The target is an acyl carrier protein from Streptomyces, a small protein of the kind that ferries growing acyl chains between enzymes. The binder is a nanobody, and its site is a largely helical, acidic patch toward the target's C-terminal end.

Target sequence: MELAVDSEELRTIVAESLELEPEEVGDGDHFAEDLGMDSLMVLEISSRLEQRYSISVKDESIGSVENLTELRGLVESLLAGESAA

Starting nanobody: EVQLQASGGGLVQAGGSLRLSCAASGSNFRVKYMAWYRQSPGKERELVAKSSSWGTDLADSVKGRFTISNDAAKNTVDLQMNSLKPEDTAVYYCNAFVMITPGDDVYFENVWGQGTQVTVSS

Co-folded model of the target and the binder:
């Protein structure tokens, strides 16, 4: 019905950018502290998300999400049509 | 709803200093980053400074003169403006990127303050 994002698809994108298996990326694992994400990986993930979902993602927006659950919320917010004007 | 309250603007002589402050308030939210923008008459709004998990970023025109700092526990961001010049005259706007969790859902929103006038006299 609504624009729900597939969590497993997001998990795969994140895992590939970090050179991990999807099973290694838990919903609540902290990208930087638990999974070792750095700023270059953030840029790669941003690019993949923009391409996959046809959205515009600012680097600081992606860099501010801490785990997969938050990332899904961010992508869903962008797909539902930008923040309130 | 999340709201931003900014303060600290005013009139100052060239070479002087001002400190702007902005606080976010509301329910079921977390601030992810905060920033200051400004807009002079006849110009587009421009980023002045932002404070995020990536660190701080300052516009080239204010480097060495302005400093941004934040207090995540209080959801506040301050802009210290030193060595002010007449070209710094503008309306300054606080901006926050917030995560909102009204239950099990998570979504993100950009929130803007109403603006505060800074006027630097020569």
């Amino acid at each position: 019905m609504e624009l729900a994002v597939d969590s497993e698809e997001l998990r795969t994108i994140v895992a590939e950018s970090l050179e991990l298996e999807p099973e290694e990326v838990g919903d609540g694992d902290h990208f930087a502290e638990d999974l070792g994400m750095d700023s270059l990986m953030v840029l790669e993930i941003s690019s993949r998300l923009e391409q996959r979902y046809s959205i515009s993602v600012k680097d600081e927006s992606i860099g501010s999400v801490e785990n997969l659950t938050e990332l899904r919320g961010l992508v869903e917010s962008l797909l539902a049509g930008e923040s309130a004007a | 709803e999340v709201q931003l309250q900014a303060s600290g603007g005013g009139l100052v002589q060239a070479g002087g200093s001002l400190r702007l402050s902005c606080a976010a308030s509301g329910s079921n939210f977390r601030v992810k980053y905060m920033a200051w923008y400004r807009q002079s008459p006849g110009k587009e709004r421009e980023l002045v400074a932002k404070s995020s998990s990536w660190g701080t970023d300052l516009a080239d025109s204010v480097k060495g003169r302005f400093t941004i700092s934040n207090d995540a526990a209080k959801n506040t961001v301050d802009l210290q403006m030193n060595s002010l010049k007449p070209e710094d005259t503008a309306v300054y706007y606080c901006n926050a990127f917030v995560m909102i969790t009204p239950g099990d859902d998570v979504y993100f929103e950009n929130v803007w303050g109403q603006g505060t006038q800074v006027t630097v006299s020569s």

Numbering runs sequentially along each chain, with no antibody scheme, and all mutations are in the nanobody. Every structure and change in binding here comes from computation, not experiment. The starting design is the first lead.

## Mutant 1: positions 30 and 108

We begin with R to Y at position 30 and F to L at position 108. In CDR1, R30 forms salt bridges with target E66 and E70. In CDR3, F108 rests against target V65, E70, G73 and L74, and its backbone hydrogen bonds to target S77.

The mutant ranks far worse and cannot be placed reliably. Losing the charge, the ring or both could be responsible.

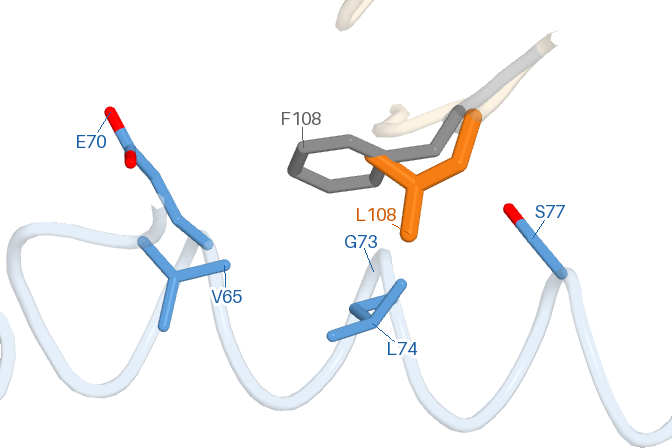
F to L at position 108, overlaid on the earlier pose near target E70, G73 and L74, with the old side chain gray, the new one orange and target residues blue. Throughout, dashed lines are the polar contacts of just the one model drawn; a bond that most other predictions lack is treated as absent in the text.

## Mutant 2: positions 97 and 109

This mutant pairs F to E at position 97 with E to K at position 109. These CDR3 residues touch target S61 and S83, respectively.

Predicted affinity falls sharply, and no trustworthy pose emerges. A new carboxylate may be unwelcome on this acidic surface, though the charge reversal at 109 could also matter.

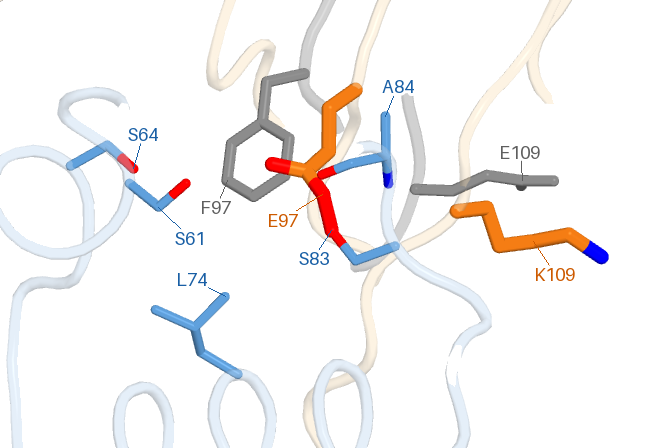
F to E at position 97 and E to K at position 109, near target S61 and S83.

## Mutant 3: positions 54 and 108

Next come W to H at position 54 and F to W at position 108. W54, in CDR2, lies against target D59 and G63, while F108 covers the patch around target G73.

The pair is predicted to be strongly deleterious, and its placement is uncertain. One ring shrinks and the other grows, so either could spoil the fit.

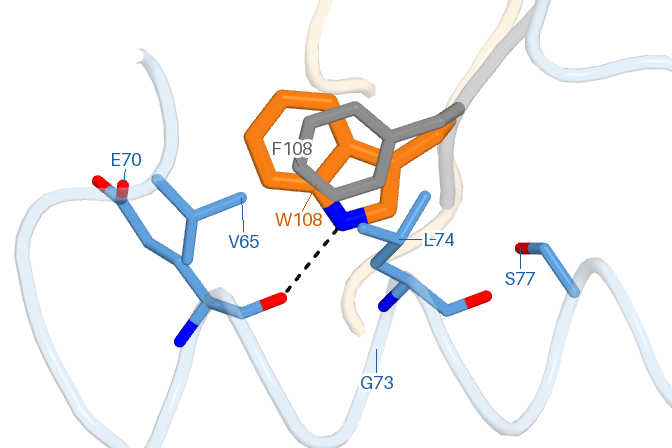
F to W at position 108, beside target V65, E70, G73, L74 and S77.

## Mutant 4: positions 33 and 53

Here we have Y to L at position 33 and S to A at position 53. Y33 leans on target E60, and S53 has no lasting contact.

The mutant scores below the current lead, with no dependable pose. Each mutation removes a hydroxyl, and the first also removes a ring, but their effects cannot be separated.

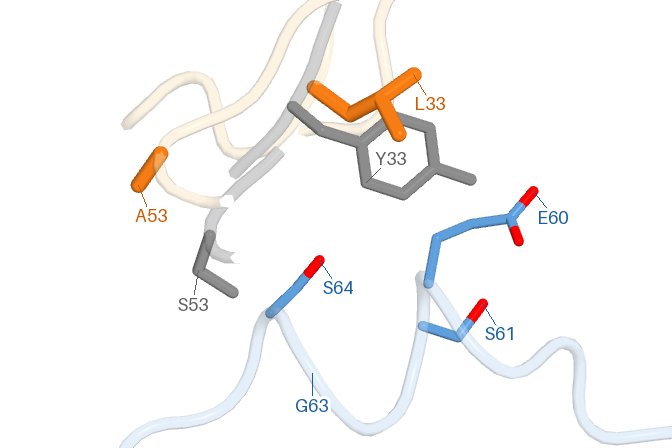
Y to L at position 33 and S to A at position 53, near target E60 and G63.

## Mutant 5: positions 101 and 102

The mutations are T to E at position 101 and P to V at position 102. Neither of these CDR3 residues touches the target consistently.

Predicted affinity rises, and both mutations carry forward into the new lead. The new residues also stay clear of the target, although nanobody K50 now nestles against its salt-bridge partner, target E60. The benefit may be indirect, perhaps through the shape of CDR3.

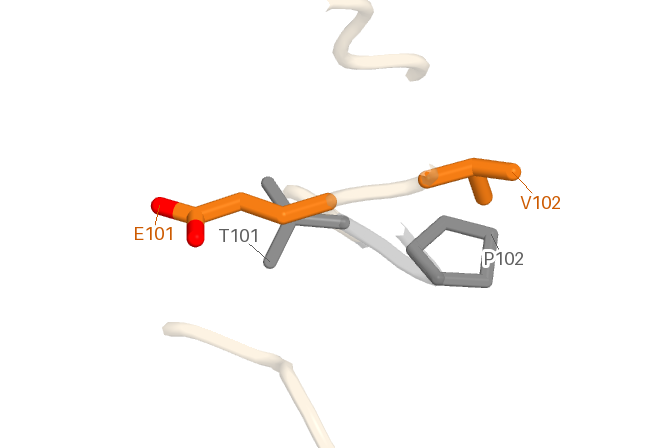
T to E at position 101 and P to V at position 102, with no target residue close enough to draw.

## Mutant 6: position 108

Now F to I at position 108 comes alone. In the current lead, F108 sits against target E70, G73 and L74 and keeps its backbone bond to target S77.

This ranks far worse, leaving the pose unresolved. Glycine leaves room for a flat ring to lie on a helix, a fit that branched isoleucine probably cannot reproduce.

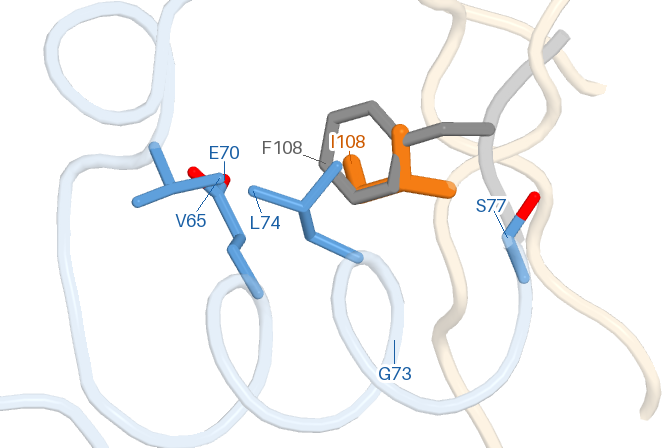
F to I at position 108, facing target E70, G73 and L74.

## Mutant 7: position 108

F to Y at position 108 adds a hydroxyl to the ring that meets target E70, G73 and L74.

The change is predicted to destabilize the complex severely, and no convincing pose remains. Being aromatic is apparently not enough: the hydroxyl may lack room or a polar partner.

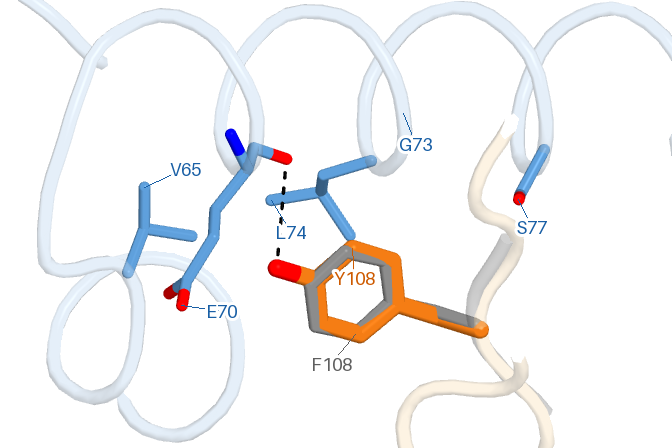
F to Y at position 108, beside target V65, E70, G73 and L74.

## Mutant 8: positions 33 and 54

This mutant combines Y to R at position 33 with W to L at position 54. Y33 contacts target E60. W54 now spans target S39, V42 and G63, hydrogen bonding to the backbone of G63.

It scores below the current lead. R33 bonds to the backbone of target D59, while L54 retains only the packing against G63. Nanobody K50 loses its hold on target E60, and nanobody K32 stops pressing on target S64. The new bond seems poor compensation for these losses.

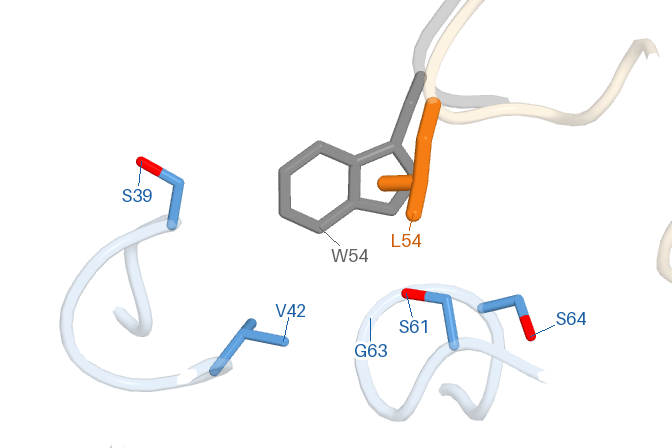
W to L at position 54, near target S39, V42 and G63.

## Mutant 9: positions 106 and 108

Here V to S at position 106 accompanies F to T at position 108. V106 only grazes target T69, E70 and G73, next to the patch under F108.

Predicted affinity drops steeply, and the nanobody has no well-defined placement. Two small polar residues probably leave that patch poorly covered.

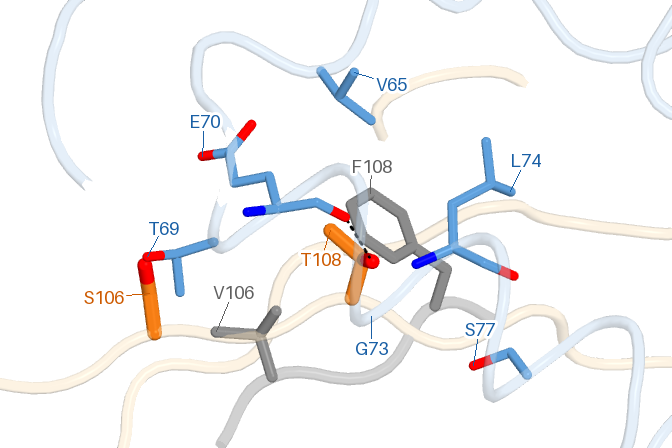
V to S at position 106 and F to T at position 108, near target T69, E70 and G73.

## Mutant 10: positions 106 and 108

The same two residues, both over target E70 and G73, change again: V to P at position 106 and F to Y at position 108.

The result ranks far worse, without a reliable pose. Tyrosine alone does similar damage, so proline offers no evident rescue.

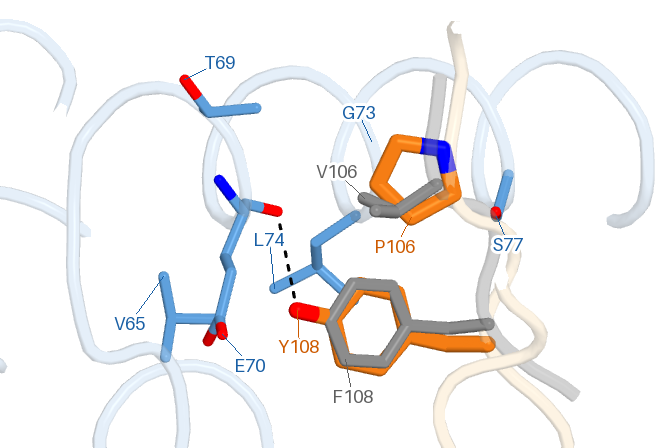
V to P at position 106 and F to Y at position 108, near target E70, G73 and L74.

## Mutant 11: positions 102 and 110

V to P at position 102 restores the starting residue, alongside N to D at position 110. Neither V102 nor N110 has a persistent target contact.

The combination is predicted to be highly deleterious. P102 stays off the target and D110 just brushes target K58, so contacts do not explain the result.

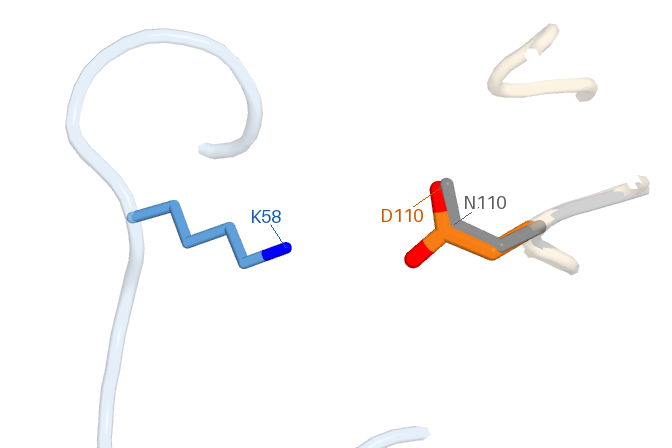
N to D at position 110, near target K58.

## Mutant 12: position 110

N to D at position 110 now comes alone, replacing a residue with no regular target partner.

Predicted affinity falls. D110 makes no lasting contact, and nanobody K50 loses its packing against target E60. Extra negative charge in this spot may be unfavorable. The loss is smaller than in mutant 11, suggesting that valine suits position 102 better than proline.

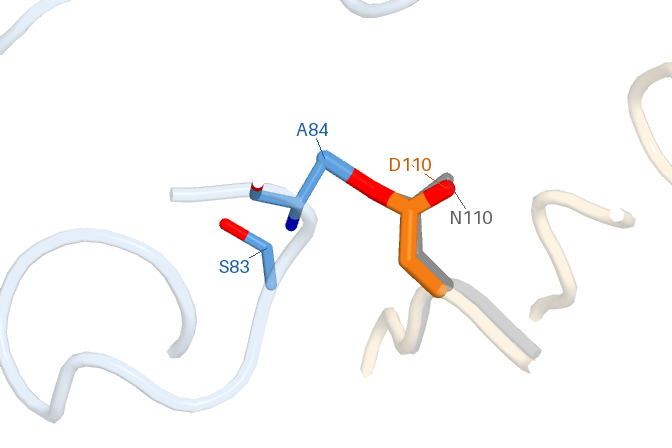
N to D at position 110, near target S83 and A84.

## Mutant 13: positions 33 and 104

Next are Y to L at position 33 and D to Y at position 104. Y33 rests on target E60, while D104 lightly touches target R72.

The mutant scores far below the current lead. Both new residues keep those same contacts, so the cause is unclear. Losing the ring at 33, or a negative charge near target R72, might contribute.

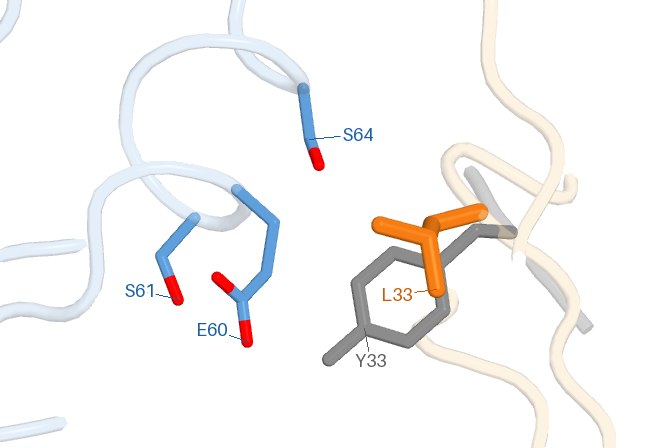
Y to L at position 33, beside target E60, S61 and S64.

## Mutant 14: positions 107 and 108

This mutant has Y to F at position 107 and F to L at position 108. Y107 skims target G73 and S77, and F108 lies on target E70, G73 and L74.

The pair is predicted to destabilize the complex greatly, and its pose is doubtful. Earlier results make position 108 the likelier cause, though leucine is not tested alone.

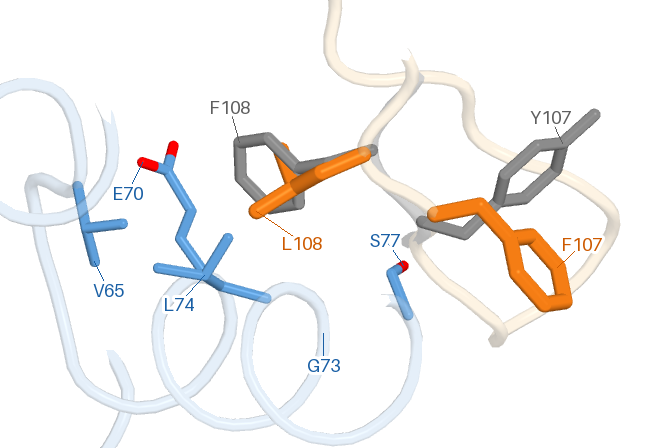
F to L at position 108 and Y to F at position 107, overlaid on the earlier pose near target G73, L74 and S77.

## Mutant 15: position 97

F to L at position 97 replaces a ring that now reaches both target S61 and L74.

It ranks worse. L97 keeps S61 but misses L74. Nanobody W54 gains contact with target D38, while nanobody K50 stops packing against target E60. The smaller side chain probably fills this space less well.

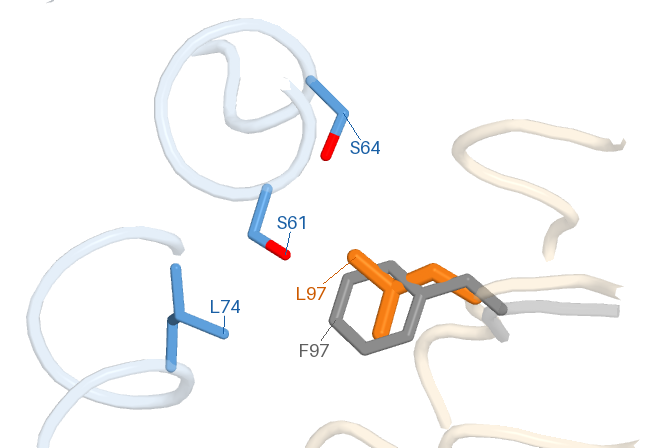
F to L at position 97, near target S61, S64 and L74.

## Mutant 16: position 50

K to R at position 50 changes the CDR2 residue that lies against target E60 and forms a salt bridge with it.

The mutation is predicted to be beneficial and joins the lead. R50 keeps both interactions, so no new contact explains the gain. Its flat guanidinium group may pair with the carboxylate better than lysine's amine does.

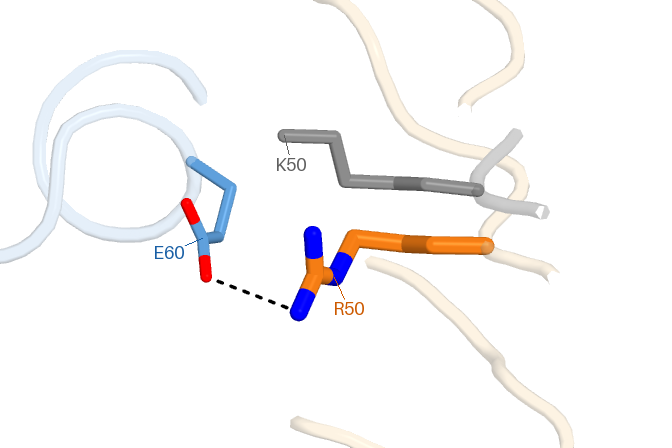
K to R at position 50, beside target E60.

## Mutant 17: positions 54 and 109

The mutations here are W to H at position 54 and E to F at position 109. In the current lead, W54 covers target V42, D59, E60 and G63 and bonds to the backbone of D59. E109 has no stable contact.

Predicted affinity falls a long way. H54 only hydrogen bonds to the backbone of target G63, and F109 finds no steady partner. Losing tryptophan's broad surface is a plausible cause, although the two mutations are not separated.

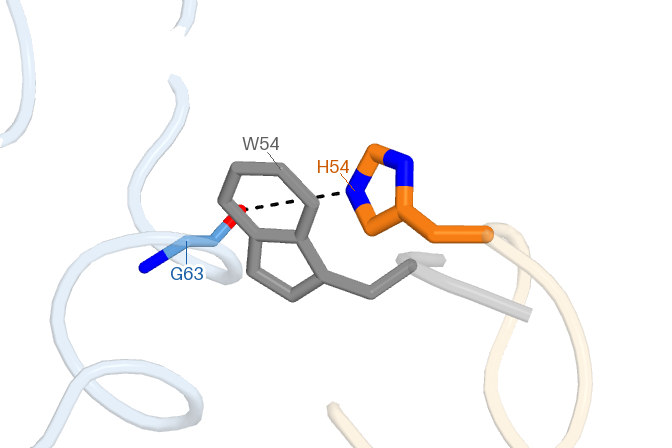
W to H at position 54, with the old nanobody overlaid on the new pose near target G63.

## The final design and its interface

Mutant 16 is the best overall, carrying K to R at position 50, T to E at position 101 and P to V at position 102. It ranks far better than the start, with a moderately confident predicted interface.

Final nanobody: EVQLQASGGGLVQAGGSLRLSCAASGSNFRVKYMAWYRQSPGKERELVARSSSWGTDLADSVKGRFTISNDAAKNTVDLQMNSLKPEDTAVYYCNAFVMIEVGDDVYFENVWGQGTQVTVSS

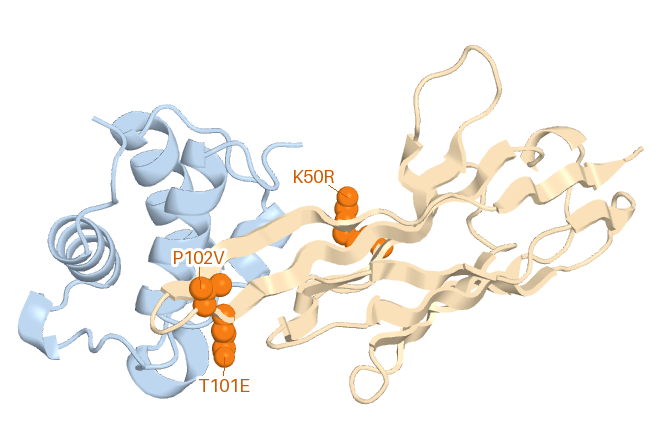
The final complex, with the target pale blue, the nanobody pale orange and side chains that differ from the start as orange spheres.

The predictions favor positive charges facing the target's glutamates. Nanobody R30 pairs with target E66 and E70, nanobody K32 with target E70, and nanobody R50 with target E60, where arginine outranks lysine. With the charges reversed, nanobody D105 pairs with target R72.

They also favor particular aromatic shapes. The clearest case is nanobody F108 over target E70, G73 and L74, where even tyrosine scores far lower. Phenylalanine also beats leucine at nanobody position 97, beside target S61. Nanobody Y33 against target E60 and nanobody W54 over target V42 and G63 look worth keeping, though both are only changed in pairs.

Away from direct contact, the predictions favor E101 with V102 in CDR3. They argue against proline at position 102, aspartate at position 110, and trading the interface rings for smaller side chains.